A minibinder against the ribonuclease VapC

The starting design was a 63-residue, three-helix minibinder modelled against ribonuclease VapC from Acidimicrobiales.

Target: MTAVLAETSAWSRYFRSDIDDSDAVVAELDGHLAERNVVTTGIVYLELLRGFTRERTREAIRSHFDNVPFVEPTREDYADAANLCITCRRAGVQLGSVDGLIAQICISNNLTLLTDDADFTHAGHHIPLDLWSPG

Starting design: MSFYSDEKYLLFYLFIIALKRFRKKMIAKLGVDRNLYEFLSNMTDEDWDEFEKFLKEFRKENQ

Structure prediction before any mutation:
């Protein structure tokens, strides 16, 4: 059973849904949450927190996300992420620095990336990224 | 195969579910439909105090 890293687009979709929503991204993330297979990373955490201007909201998110496993990149992951971006560029596909780092974290830790962002799907054709996406 | 302790992860999972249910309760009470990001962005300190009471009770019911 492979753990997943849910990036910001998946969390955004998850938080916008109702509890009984049949959305494919929501259902997939819910299943992994129930199986205790979801991890996060600092970049996704940063993007979630920066979306809220109220300190009380950020405190609540921080206190509860402390309970989710964090997967941190190594110095080598940063270098390898640059290589992923170059590989995609040579294939005519844009992969930004942040997305490249997220992809590399998934690759180096054998994680499936759970995403709603087509940019990751396009990049996945050219790099060894294991991903799940609705479409 | 888990990256985490069962107890810590359960606390996070219950927080997420409770937050979605609290949002739904508040929408029904107030008649204002907001997505969860908008809901969180507009929660006052009083709303957070109310949510913390809801969460405490919700966790007891799901232990």
């Amino acid at each position: 059973m492979t753990a997943v890293l849910a990036e910001t687009s998946a969390w955004s979709r998850y938080f916008r849904s109702d509890i009984d929503d049949s959305d494919a991204v929501v259902a997939e993330l819910d299943g992994h949450l129930a199986e205790r297979n979801v991890v996060t990373t600092g970049i996704v955490y940063l993007e979630l927190l920066r979306g809220f201007t109220r300190e009380r909201t950020r405190e609540a998110i921080r206190s509860h996300f402390d309970n989710v496993p964090f997967v941190e990149p190594t110095r080598e992951d940063y270098a390898d992420a640059a290589n992923l971006c170059i590989t995609c560029r040579r294939a005519g596909v844009q992969l930004g620095s942040v997305d490249g780092l997220i992809a590399q974290i998934c690759i180096s830790n054998n994680l499936t990336l759970l995403t709603d962002d087509a940019d990751f799907t396009h990049a996945g054709h050219h790099i060894p990224l294991d991903l799940w996406s609705p479409g | 195969m888990s990256f985490y302790s069962d107890e810590k992860y359960l606390l996070f999972y219950l927080f997420i579910i409770a937050l979605k249910r609290f949002r739904k309760k508040m929408i029904a009470k107030l008649g204002v439909d907001r997505n969860l990001y908008e809901f969180l962005s507009n929660m006052t300190d009083e709303d957070w105090d109310e949510f913390e009471k809801f969460l405490k009770e919700f966790r007891k019911e799901n232990q």

The binder's first helix lay across a hydrophobic patch formed by target W11, L33, F65 and V68, with target R36 nearby. Its second helix met target F15, R16 and F52, and its third rested against target R56, T57 and A60. All structures and outcomes here were computed, not measured. Each mutant was made from the best design so far, called the parent, and mutations always refer to the binder.

The first mutant was R21E+Y37H. R21, in helix 1, grazed target I19, while Y37, in helix 2, packed against target F15, R16 and F52. The mutant was predicted to bind more tightly and became the parent. H37 kept that packing and added hydrogen bonds to the backbones of target F15 and G51, while E21 made no lasting contact. Elsewhere, binder K20 gained a salt bridge to target D30. The smaller ring may have fitted closer to the target backbone, though neither mutation was tested alone.

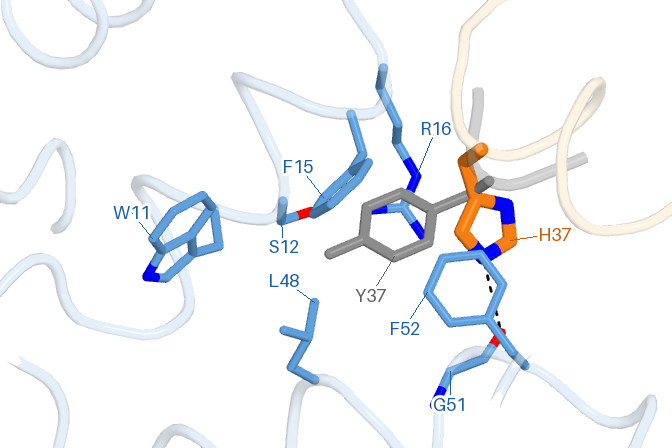
Y37H near target F15, R16, G51 and F52, with the old side chain gray, the new one orange and target residues blue. Throughout, dashed lines are the polar contacts of just the one model drawn; the description keeps to bonds found in a majority of the models.

H37K+N62F replaced that histidine along with N62, a helix 3 residue without steady target contact. Of the two designs, the parent was the better predicted binder. K37 touched only target G51 and F52, and F62 stayed off the interface. A flexible lysine probably could not reproduce the ring's packing and hydrogen bonds.

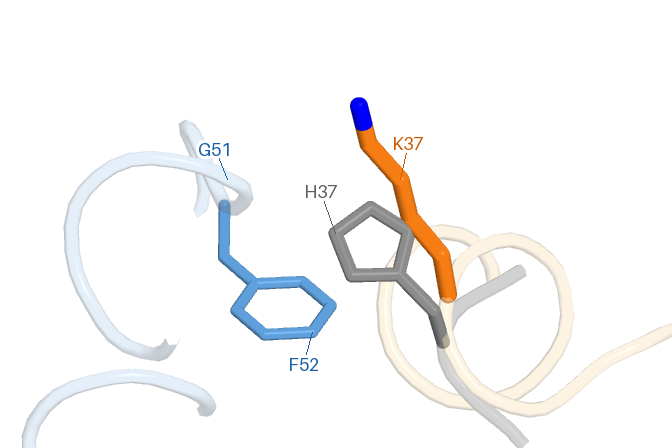
H37K beside target G51 and F52, with the old binder laid onto the new pose.

F12L+W48F changed two aromatic residues. F12, in helix 1, sat against target L33, H64, F65 and V68. W48, in helix 3, packed on target R56, T57 and A60 and hydrogen-bonded to T57. The computed verdict was destabilizing for binding. L12 no longer reached target L33, and F48 lost both target A60 and the hydrogen bond. Smaller side chains may have underfilled either site, and phenylalanine has no side-chain donor.

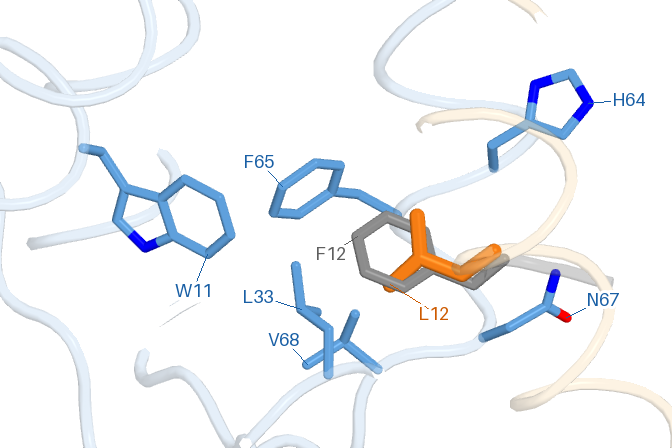
F12L among target W11, L33, H64, F65 and V68.

W48Q changed the tryptophan over target R56, T57 and A60 on its own. Predicted association deteriorated sharply, and the binder had no reliable placement. Glutamine can donate a hydrogen bond, so the missing aromatic surface was the likelier cause.

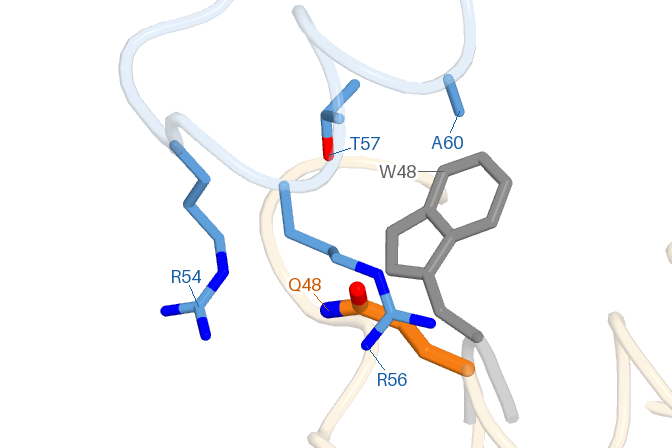
W48Q near target R56, T57 and A60, with the mutant laid onto the parent's pose.

F12Q+W48K put polar residues at both aromatic sites, one facing target F65 and the other target A60. The mutant was expected to bind far less strongly, and its position was uncertain. Both mutations removed hydrophobic surface, but their shares of the loss could not be separated.

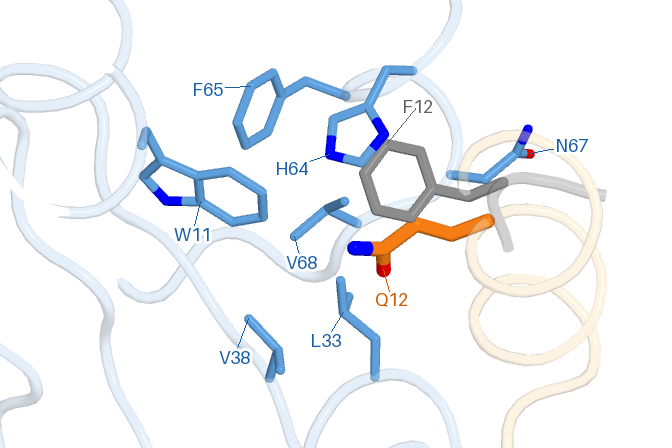
F12Q with target W11, L33, H64, F65 and V68.

In K20M+N35Q, the original helix 1 lysine hydrogen-bonded to target Y14 and paired with target D30, while the loop asparagine lay against target R16. The pair was predicted to disfavor complex formation strongly, leaving no dependable model of the complex. Methionine cannot form a salt bridge, and glutamine may have been too long for the loop site.

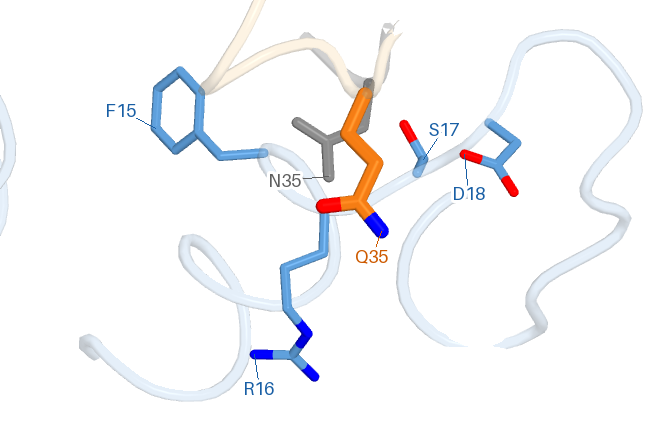
N35Q beside target F15, R16, S17 and D18.

D6N+K8A+K20P altered helix 1, where D6 formed a salt bridge with target R36, K8 touched target N67, and K20 held target Y14 and D30. The result was a far looser predicted binder with no settled pose. The mutations removed charged partners for target R36 and D30, and proline may also have disrupted the helix.

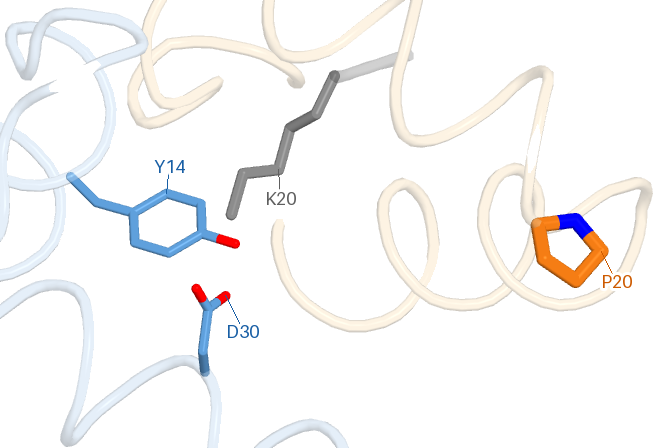
K20P near target Y14 and D30, with the mutant laid onto the parent's pose.

F12M+Y13I changed neighbors in helix 1: F12 in the hydrophobic patch and Y13 on target L33 and A34. Between parent and mutant, the prediction favored the parent. M12, like leucine earlier, lost target L33, while I13 traded target A34 for R36. Aliphatic side chains perhaps covered this surface less well than rings.

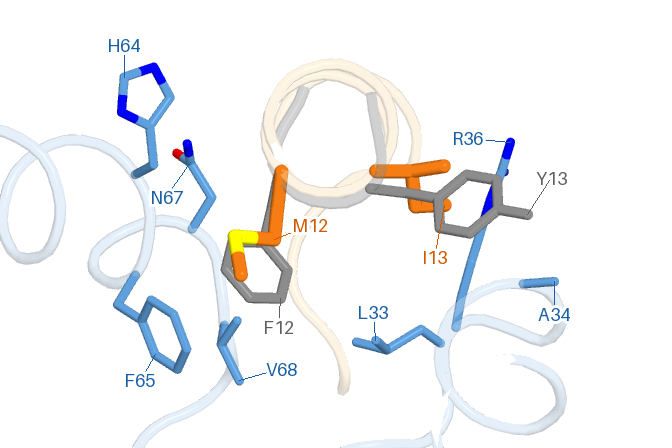
F12M and Y13I with target L33, A34, R36, H64, F65 and V68.

Y13M+K24R replaced the tyrosine on target L33 and A34 and a helix 1 lysine on target I19. The change was computed to destabilize binding. Both new residues kept the same partners, so the contacts did not explain the loss.

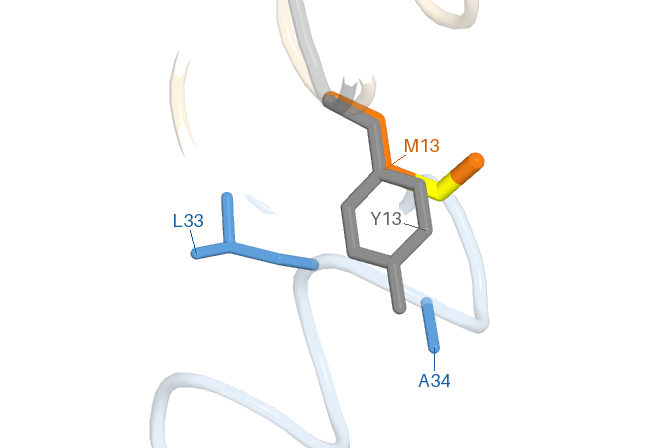
Y13M against target L33 and A34.

K8I+F12I+T44F involved K8 beside target N67, F12 in the hydrophobic patch, and T44, a loop residue that brushed target R54. Modelled association fell steeply, and no trustworthy pose emerged. Short, branched isoleucine may have fitted poorly at position 12, though the other mutations could also have contributed.

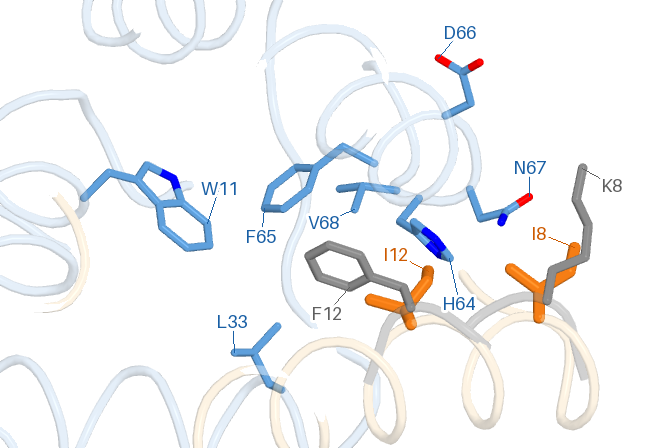
F12I and K8I near target W11, L33, H64, F65 and N67.

Y9R replaced a helix 1 tyrosine that packed on target R36, V38 and P69 and hydrogen-bonded to the V38 backbone. This mutant was expected to bind more strongly and became the parent. R9 still packed on target R36 and P69 but now bonded to the R36 backbone, and binder F12 regained a contact with target W11. Arginine's long stem and terminal donors apparently suited the site despite the like charge nearby.

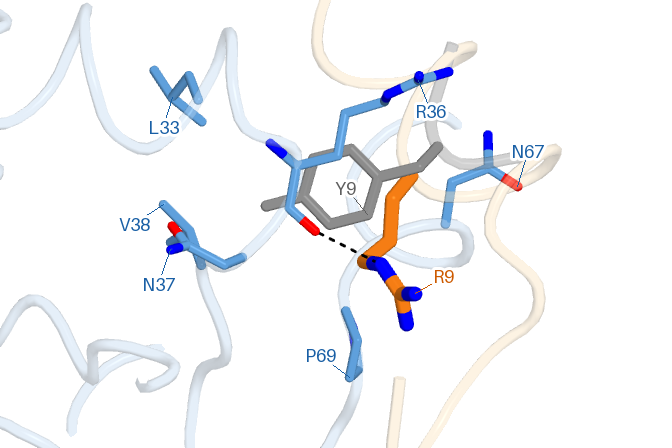
Y9R among target R36, V38 and P69.

In D33K+K56A, the loop residue D33 only skimmed target I19, and K56 in helix 3 had no regular target contact. The pair was predicted to favor complex formation and was carried forward. K33 packed on target I19 and formed a salt bridge with target D20, while A56 remained off the interface. Binder N35 also gained a hydrogen bond to the target R16 backbone. Charge reversal beside an acidic loop was a plausible explanation, although it was not isolated.

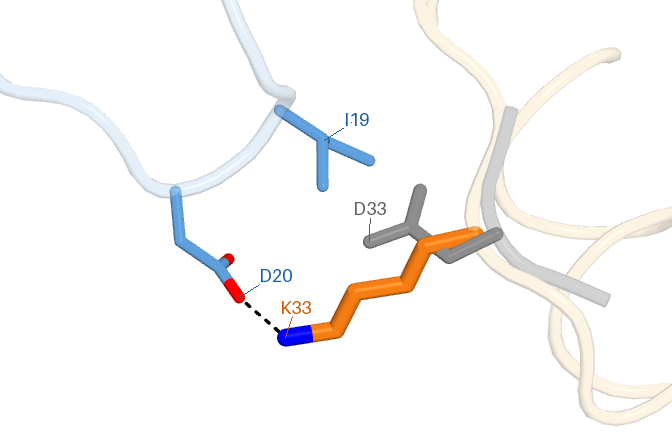
D33K beside target I19 and D20.

D45E lengthened a helix 3 residue that held target R56 through a salt bridge and a backbone hydrogen bond. Predicted binding was about as tight as before, so the parent stayed. E45 kept the salt bridge and had packing in place of the hydrogen bond, suggesting that either acid could reach the flexible arginine.

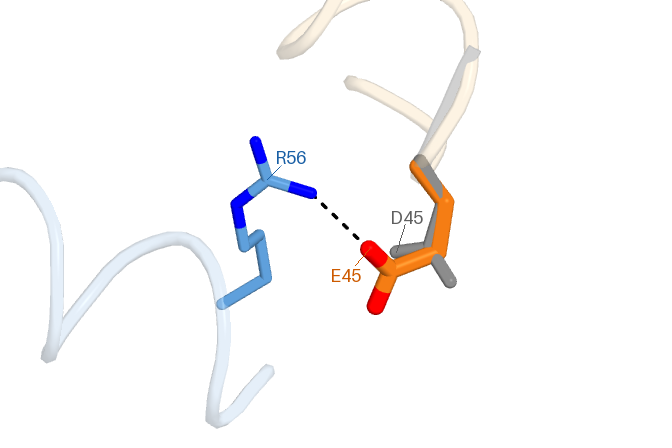
D45E next to target R56.

M1L+V32K changed the terminal M1, which lay on target V39 and L111, and V32, a loop residue with no persistent contact. Neither design was clearly the better predicted binder, and the parent was kept. Neither new residue engaged the target steadily, so the methionine's packing probably mattered little.

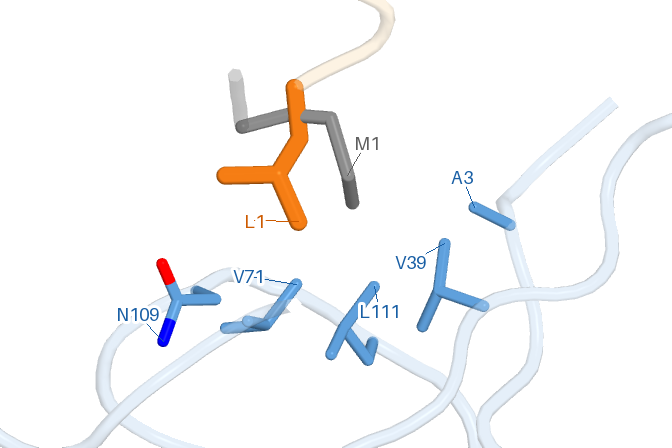
M1L near target V39, V71 and L111.

L11Q+K25I+W48Y combined two helix 1 positions, L11 at the edge of target N67 and K25 off the interface, with W48 on target R56, T57 and A60. The computed verdict was stabilizing for binding, and this became the parent. Y48 packed on target R56 and A60 and kept the T57 hydrogen bond, while Q11 and I25 added no contacts. Binder D45 switched from target R56 to R54, binder D49 lost its salt bridge to target R56, and binder E52 gained a hydrogen bond to target H64. Like tryptophan, tyrosine offered both a ring and a donor, which may explain why it was tolerated, but the gain belonged to the mutations together.

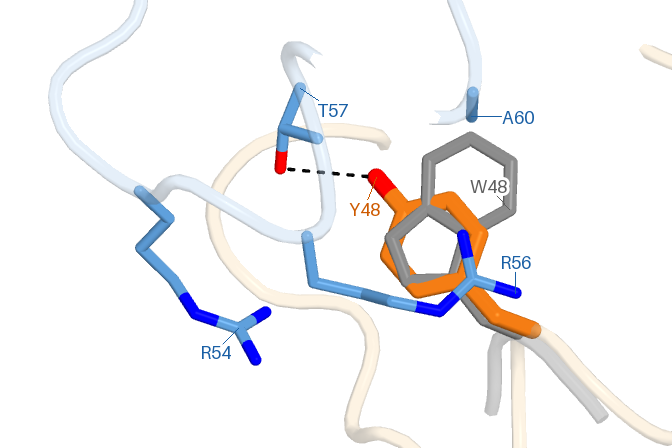
Y48 replacing W48 among target R54, R56, T57 and A60.

Q11I+N35D changed Q11, which barely met target N67, and N35, which packed on target R16 and hydrogen-bonded to its backbone. Predicted association deteriorated greatly. I11 now packed on target N67, while D35 stayed against target R16 but lost the hydrogen bond. Binder K33 also lost target I19, and binder E52 lost target H64. Aspartate lacks asparagine's amide donor, which may have outweighed any attraction to the arginine, though Q11I could have shared the blame.

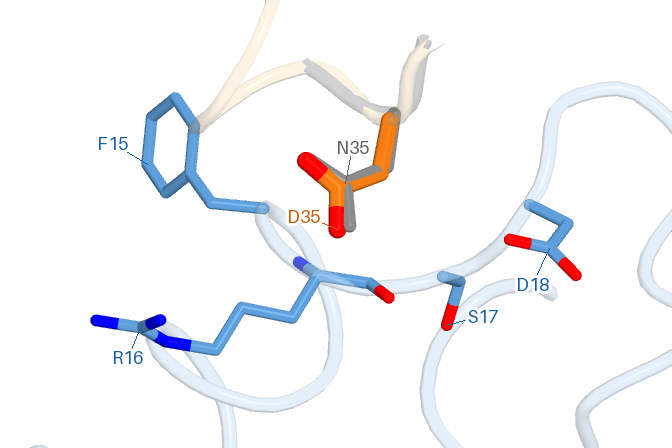
N35D beside target F15, R16, S17 and D18.

M1L was tried alone, in a parent whose M1 no longer touched the target steadily. It was expected to bind about as strongly and was not kept. L1 only grazed target V39 and V71, consistent with a peripheral terminus.

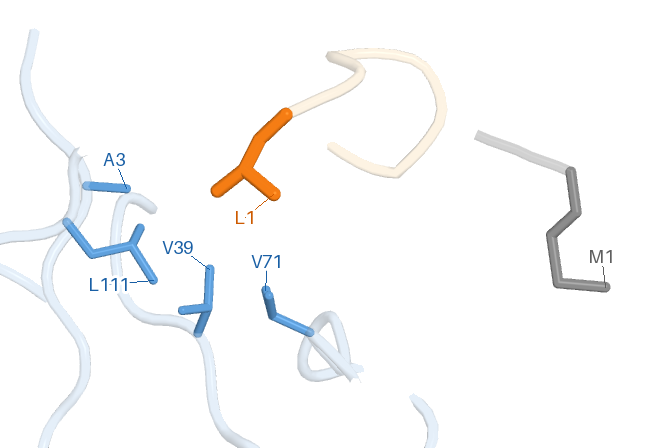
M1L near target V39 and V71, with the old binder laid onto the new pose.

The best design carried Y9R+L11Q+R21E+K25I+D33K+Y37H+W48Y+K56A. It had a confidently modelled interface and was predicted to bind far better than the start.

Final design: MSFYSDEKRLQFYLFIIALKEFRKIMIAKLGVKRNLHEFLSNMTDEDYDEFEKFLAEFRKENQ

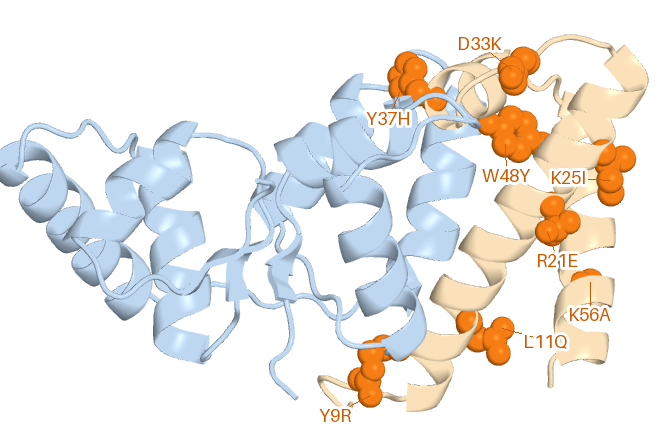
The final complex, with the target pale blue, the binder pale orange and side chains that differ from the start as orange spheres.

For this target, the predictions favored two aromatic anchors on the binder: phenylalanine at 12, in the patch around target W11, L33 and F65, and tyrosine or tryptophan at 48, over target R56 and A60 with a donor for T57. Tyrosine at 13 covered target L33 and A34. Around these, the preferred designs bonded to the target's backbone through binder R9, N35 and H37, and matched its charges, with binder D6 facing target R36, K20 facing target D30, and K33 facing target D20. Position 45 accepted either acid, and position 1 mattered little.

The predictions argued most directly against replacing the ring at 48 with glutamine. Mutants that lost the ring at 12 or 13, the lysine at 20, the asparagine at 35 or the histidine at 37 also fared worse, but each carried other mutations, so those cautions were less certain.